# Substitutions in a minibinder against a dioxygenase ferredoxin subunit

The target is the 3-phenylpropionate/trans-cinnamate dioxygenase ferredoxin subunit from Pseudomonadota.

Target sequence: MTNWIDVAPVGEFEPNTCQSITTEDGTEIAVFNLDDGFYAVEDACPHDYKTLSGGKIEGDQIVCPWHGARFHIKTGDVLSAPAHEGIATFSTRVEKEMVQVAWDDE

Starting binder sequence: GPPVEIRIRAKKIGQFYRLPIRAIENGRPELVGRMQLTEDEYEYLKSLSEAEAEVAKRRLFRERGHTIVTAELASGRTITIDLR

All structures and binding outcomes here are computed predictions, with no affinity measurements behind them.

## The contacts around target Tyr49, Ala88 and Trp103

Step 1 introduces L31N+V32S, and predicted affinity is far lower than for the starting design, which serves as the reference. Binder Leu31 originally rests against target Tyr49, while its neighbour Val32 only grazes that residue. The variant has no reliably modelled pose. Small polar side chains plausibly make a poorer surface for the aromatic ring, although the two substitutions are not separated.

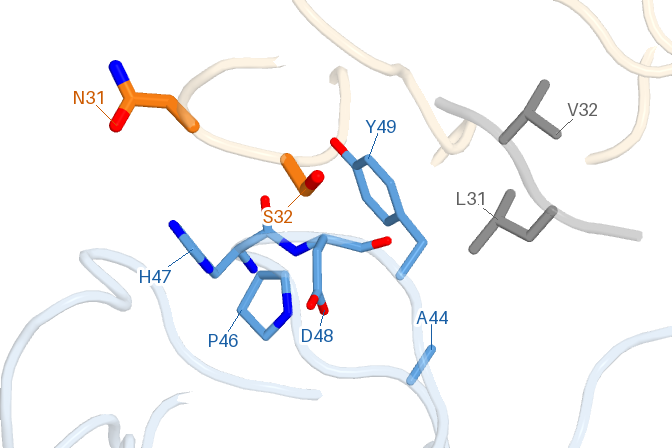
L31N+V32S is laid onto the reference pose near target Pro46 and Tyr49, with old side chains gray, new ones orange and target residues blue. Here and below, any dashes link polar atoms that lie close in one sampled model; some don't hold up in repeat predictions, and the text doesn't count them.

Step 2, Q15Y+G33Y, is also predicted to bind far worse. In the reference, binder Gln15 hydrogen-bonds from a loop to the backbone of target Ile87 and Thr89 and leans on Ala88. Binder Gly33 scarcely reaches target Tyr49. The variant cannot be placed with confidence, so lost hydrogen bonds and crowding by the new rings remain only possible explanations.

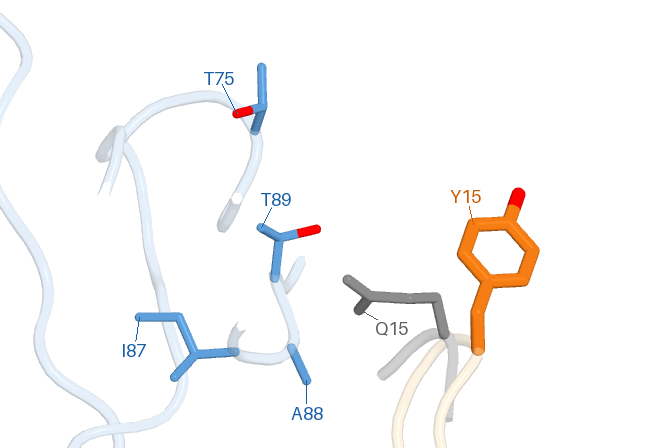
Q15Y is shown beside target Ile87, Ala88 and Thr89.

In step 3, K11R+R18L outperforms the reference in silico and replaces it. Binder Arg11 keeps the lysine's contact with target Trp103 and its hydrogen bond to the Asp104 backbone, and adds salt bridges to Asp25 and Glu106. At binder position 18, leucine gives up a salt bridge to target Glu42 and makes no lasting contact. The broad guanidinium group at position 11 may suit its acidic surroundings, but either substitution could contribute.

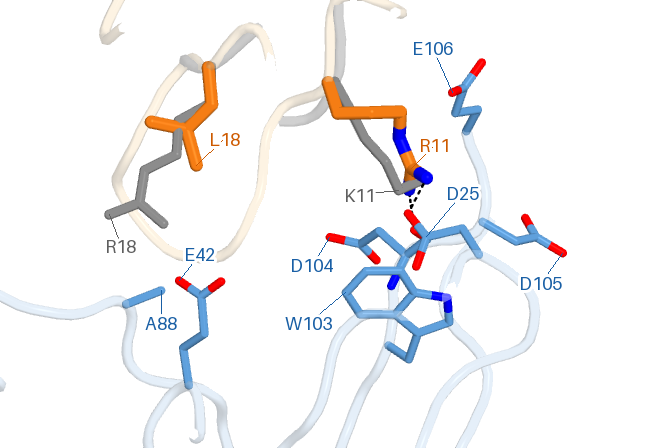
K11R+R18L is shown with target Asp25, Glu42, Trp103, Asp104 and Glu106.

With R22F+R34E in step 4, predicted affinity is much lower. Binder Arg22 normally hydrogen-bonds to target Thr27 and the Asp25 backbone, while binder Arg34 pairs with target Glu42 and Glu85 and lies against Tyr49. No dependable pose emerges. A phenyl ring cannot donate those hydrogen bonds, and glutamate would face like charges, so both changes are plausibly harmful.

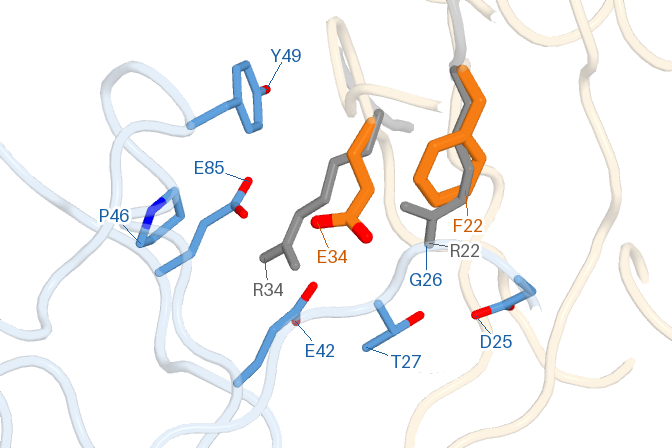
R22F+R34E is overlaid on the reference pose near target Asp25, Thr27, Glu42, Tyr49 and Glu85.

Step 5 tests G14I alone, which strongly underperforms in silico. Binder Gly14 sits in a loop that brushes target Ala88, Thr89 and Phe90, and the variant's placement is uncertain. With so little direct contact to lose, the result suggests that the loop depends on glycine's small size or backbone freedom.

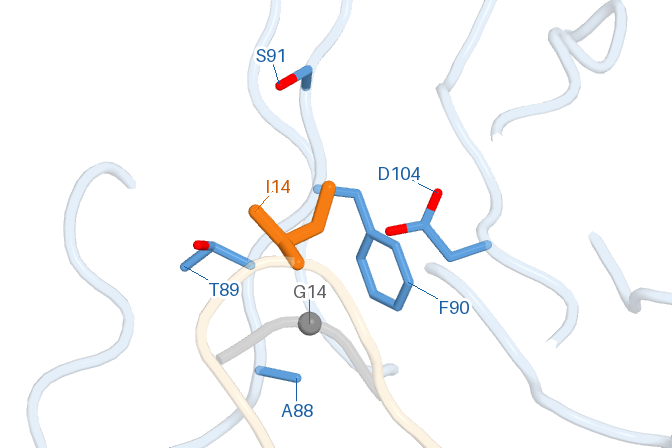
G14I is shown near target Ala88, Thr89 and Phe90.

Step 6, A10I+G33Y, is predicted to bind much worse. Binder loop position 10 remains in marginal contact with target Glu106. The new Tyr33 settles against target Tyr49, but elsewhere binder Lys46 loses its salt bridge to target Glu106. These changes do not clearly account for so large a drop.

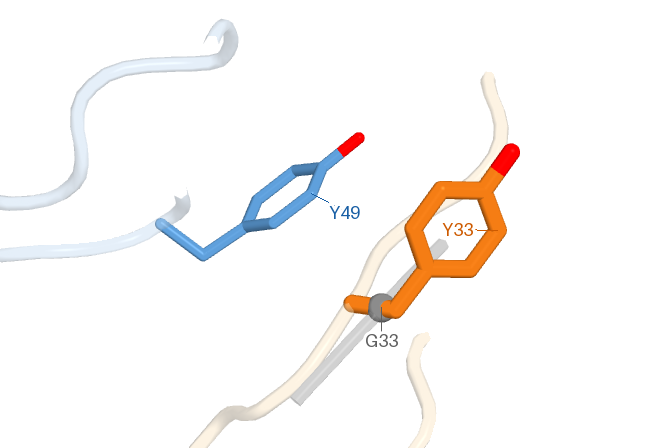
G33Y is shown next to target Tyr49.

Predicted affinity is higher with F16L in step 7, and this variant becomes the reference. Binder Phe16 covers target Gly86, Ile87 and Ala88, whereas leucine reaches only Ile87 and Ala88. Meanwhile, binder Arg34 gains contact with target Pro46. The smaller hydrophobic side chain may let neighbouring residues settle differently, since its own contacts do not explain the gain.

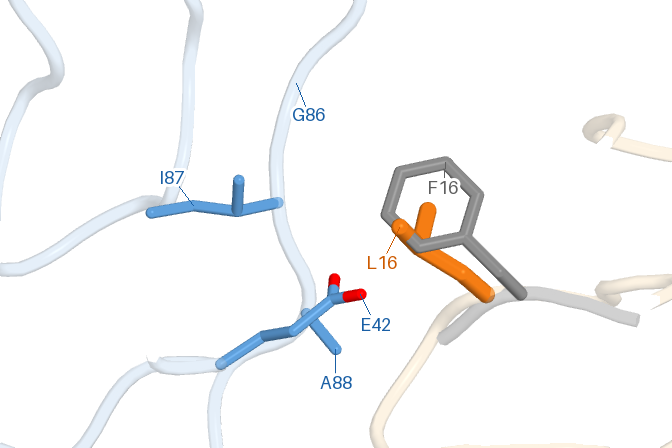
F16L is shown with target Gly86, Ile87 and Ala88.

Step 8 adds G33M+I81V, which is predicted to bind better and is carried forward. Binder Met33 lies against target Tyr49, which glycine hardly reaches, while binder position 81 has no stable target contact before or after. Binder Arg34 also gains a backbone hydrogen bond to target Tyr49, and binder Arg22 gains packing against target Asp25. Flexible, nonpolar cover for the tyrosine ring is the likelier cause, though it is not tested alone.

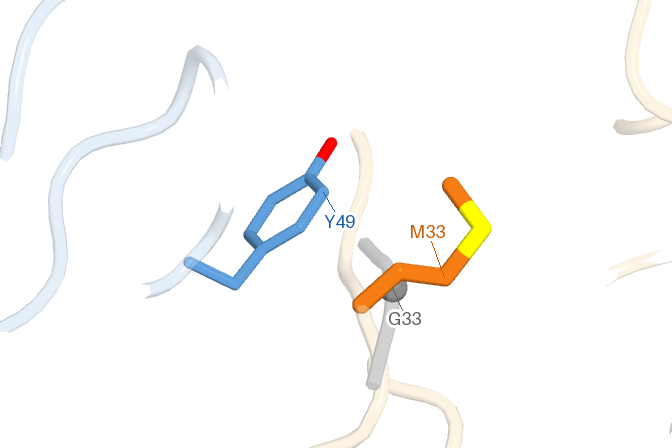
G33M is shown beside target Tyr49.

## The Asp25 loop, the Thr89 loop and the Glu42 patch of the target

In step 9, R11K+R22E underperforms in silico by a wide margin. Binder Lys11 retains a salt bridge to target Asp25 but loses the arginine's contacts with Trp103, Asp104 and Glu106. Binder Glu22 gives up the salt bridge and hydrogen bonds along target Asp25, Gly26 and Thr27, and binder Pro29 also loses contact there. A regained pairing of binder Lys46 with target Glu106 does not compensate. Reversing a charge beside an acidic loop probably contributes to the loss.

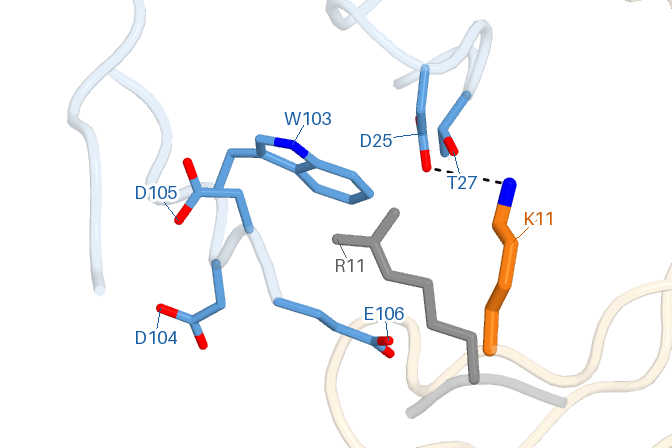
R11K is shown among target Asp25, Trp103, Asp104 and Glu106.

Step 10, Q15N+L16F, has higher predicted affinity and becomes the reference. Binder Gln15 spreads its contacts over target Ile87, Ala88 and Thr89. The shorter Asn15 concentrates on Thr89, with packing and hydrogen bonds that include a direct link between the two backbones. Restored binder Phe16 again reaches target Gly86, and binder Arg11 gains a salt bridge to target Glu24. Because leucine is favored at position 16 in step 7, asparagine may drive this gain by drawing the backbones together, but the pair does not establish that.

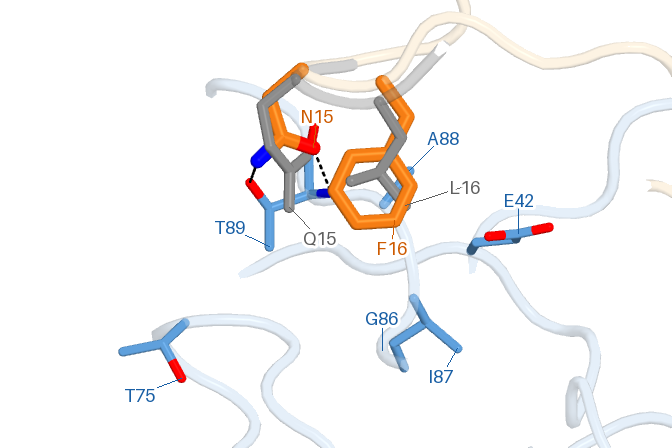
Q15N+L16F is shown along target Gly86, Ile87, Ala88 and Thr89.

L31F+R34V, in step 11, is predicted to bind far worse. Both original binder residues lean on target Tyr49, and Arg34 also forms salt bridges with target Glu42 and Glu85 and a hydrogen bond to the Gly86 backbone. The variant yields no trustworthy pose. Valine cannot supply these polar side-chain contacts, and the separate effect of the larger Phe31 is unknown.

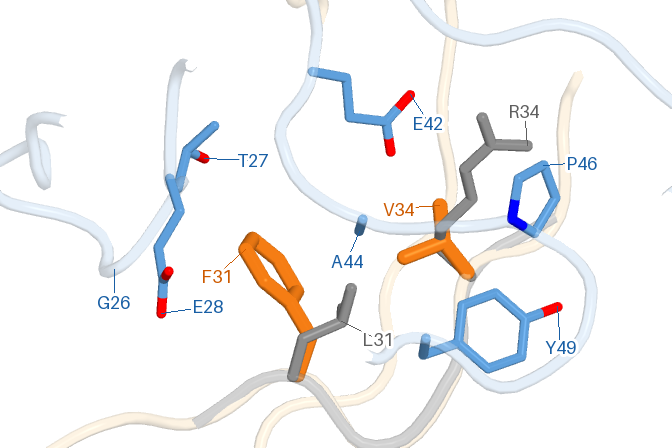
L31F+R34V is superimposed on the reference pose near target Glu42, Pro46 and Tyr49.

Step 12 makes L18T+R22Q, and predicted affinity is lower. Binder position 18 loses only a glancing contact with target Glu42. Binder Gln22 still hydrogen-bonds to the target Asp25 backbone, but lacks the salt bridge and the bonds to Gly26 and Thr27. Binder Arg11 also disengages from target Glu24 and Trp103. A neutral amide appears to replace only part of what Arg22 provides.

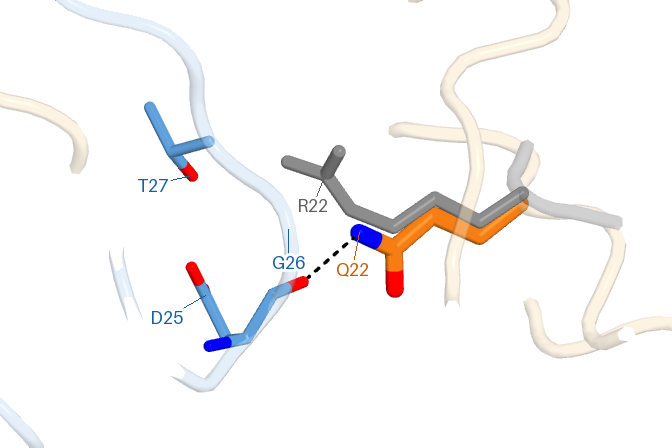
R22Q is shown with target Asp25, Gly26 and Thr27.

Step 13, F16L+R34V, markedly underperforms in silico. Binder Leu16 now contacts only target Ala88. Binder Val34 keeps its packing against target Tyr49 but has none of the arginine's salt bridges or hydrogen bonds. Since F16L is favorable in an earlier background, the loss of Arg34 is the stronger suspect, suggesting that nonpolar contact alone is insufficient at position 34.

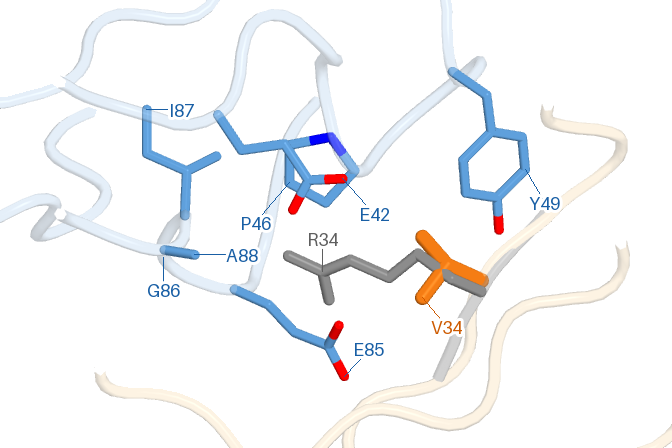
R34V is shown among target Glu42, Tyr49, Glu85 and Gly86.

## The binder loops and the rim of the interface

Predicted affinity is far lower for G14E+L18E in step 14. Binder Glu14 makes new contact with target Phe90 and hydrogen-bonds to Ser91, but binder Glu18 puts a negative charge close to target Glu42. Binder Arg11 shifts from target Glu24 and Trp103 toward Thr27 and Glu42. Charge repulsion, loss of the loop glycine or both may rearrange the interface at a cost that the new contacts cannot repay.

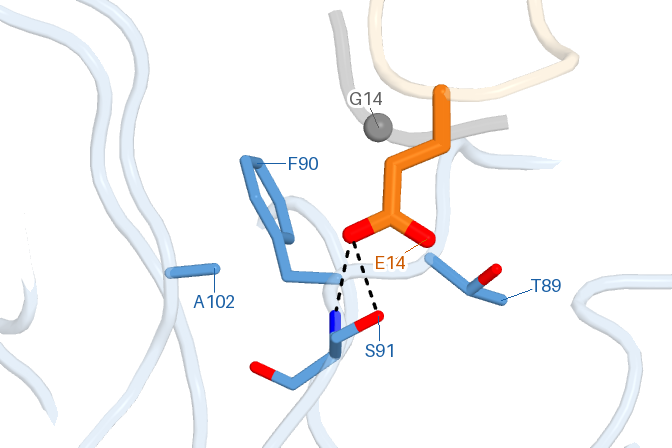
G14E is shown near target Phe90 and Ser91, with the old binder laid onto the new pose.

In step 15, A10L+Q36L is predicted to bind much worse. Binder positions 10 and 36 only skim target Glu106 and Glu85, respectively, both before and after. Binder Arg11 loses its salt bridge to target Glu24 and its packing against Asp25. A larger neighbour might disturb Arg11, but the substituted residues' own contacts leave the result unexplained.

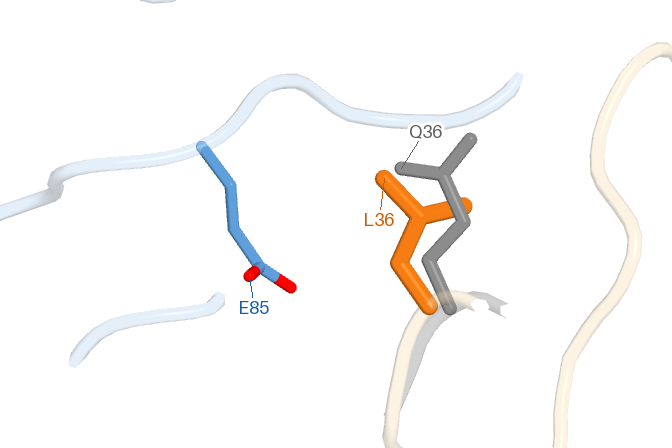
Q36L is shown beside target Glu85.

## The acidic surface from target Glu24 to Glu106

Step 16 isolates R22L, which underperforms in silico. Binder Leu22 keeps only a faint contact with target Asp25, without the salt bridge or the hydrogen bonds to Asp25, Gly26 and Thr27. As in step 12, binder Arg11 also loses target Glu24 and Trp103. This suggests that Arg22 both grips the polar loop and helps keep the other arginine in place.

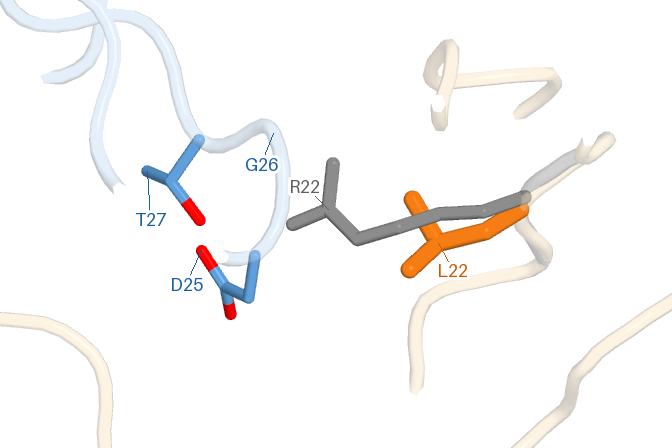
R22L is shown near target Asp25, Gly26 and Thr27.

With R11E+F16I in step 17, predicted affinity is lower. Binder Glu11 replaces the arginine's network with a like charge near target Asp25. Binder Ile16 touches only target Ala88, and binder Ile13 loses target Trp103. Repulsion and reduced packing are both reasonable causes, and renewed contact between binder Arg34 and target Pro46 does not offset them.

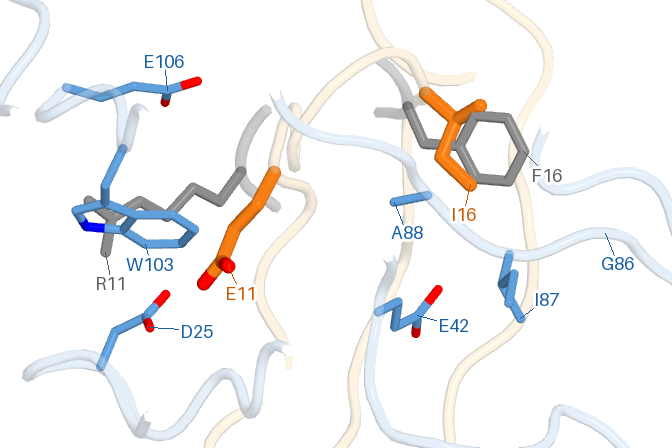
R11E+F16I is shown with target Asp25, Gly86, Ile87, Ala88 and Trp103.

Step 18, R11F alone, is predicted to bind far worse. Binder Phe11 still rests on target Trp103, but the salt bridges to Glu24 and Asp25 and the hydrogen bond to Asp104 disappear. Binder Asn15 and Arg22 also lose some hydrogen bonding to target Thr89 and Asp25, respectively. The polar end of Arg11 therefore seems to steady contacts beyond its own site.

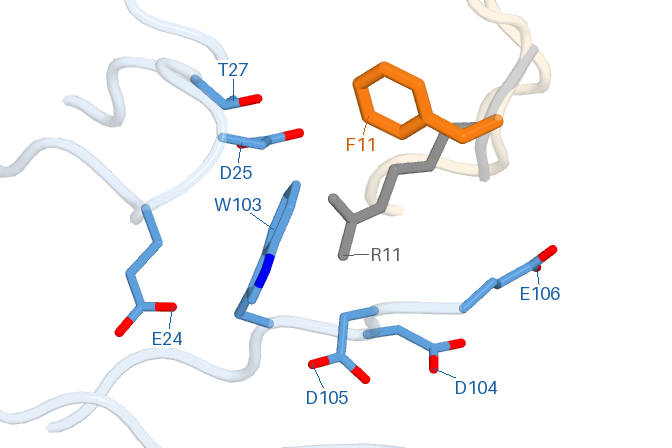
R11F is shown among target Glu24, Asp25, Trp103, Asp104 and Glu106.

In step 19, R11K+L18F underperforms the reference in silico. Binder Lys11 preserves packing against target Asp25 and Trp103 and the hydrogen bond to the Asp104 backbone, but forms no salt bridge. Binder Phe18 adds contact with target Glu42 and Ala88. Lysine may span the acidic groups less well than arginine does, although an aromatic ring against a carboxylate could carry its own cost.

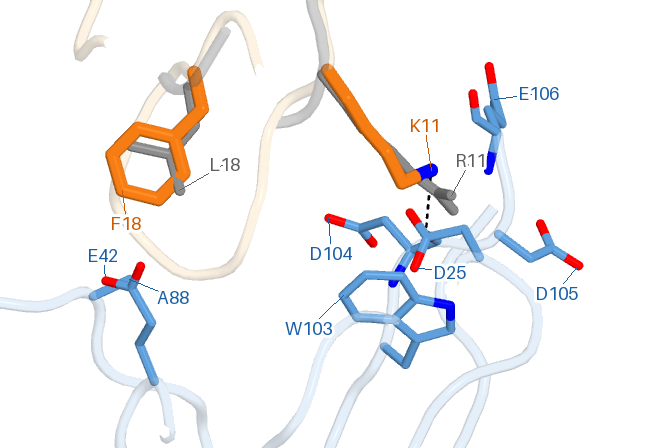
R11K+L18F is shown with target Asp25, Glu42, Ala88, Trp103 and Asp104.

## The interface as a whole

The best design is the reference from step 10, which is predicted to bind far better than the start and has a confidently modelled interface. It carries K11R+Q15N+R18L+G33M+I81V, with position 16 back at its original phenylalanine.

Final binder sequence: GPPVEIRIRARKIGNFYLLPIRAIENGRPELVMRMQLTEDEYEYLKSLSEAEAEVAKRRLFRERGHTIVTAELASGRTITVDLR

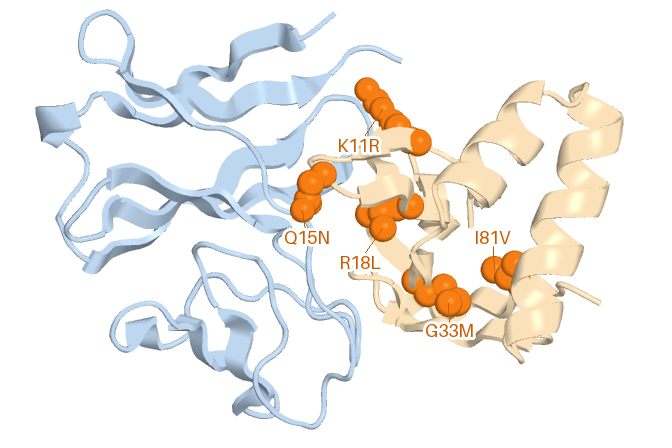
The final complex is shown with the target pale blue, the binder pale orange and the side chains that differ from the start as orange spheres.

The predictions favor a binder that meets this acidic target with arginines at positions 11, 22 and 34. Arg11 pairs with target Glu24 and Asp25 while lying on Trp103, Arg22 engages target Asp25 through Thr27, and Arg34 bridges target Glu42 and Glu85. Every variant that replaces one of them has lower predicted affinity, although only positions 11 and 22 are tested singly. Not every salt bridge is needed, as the design that drops binder Arg18 shows.

Around these charges, the predictions favor hydrophobic side chains: binder Leu31 and Met33 on target Tyr49, and phenylalanine or leucine at binder position 16 over target Ile87 and Ala88. Binder Ile13, on target Phe90 and Trp103, and binder Pro29, on target Asp25 and Gly26, add packing but are never varied. In the binder loop facing target Thr89, the preferred combination is glycine at 14 and the short amide of asparagine at 15.

The predictions disfavor acidic residues at binder positions 11, 18, 22 and 34, nonpolar replacements for the key arginines, and a large side chain at 14. Small polar residues at 31 and 32, bulk at 10 and tyrosine at 33 also appear only in designs predicted to bind worse. Like the evidence against acidic residues, however, this comes entirely from paired substitutions.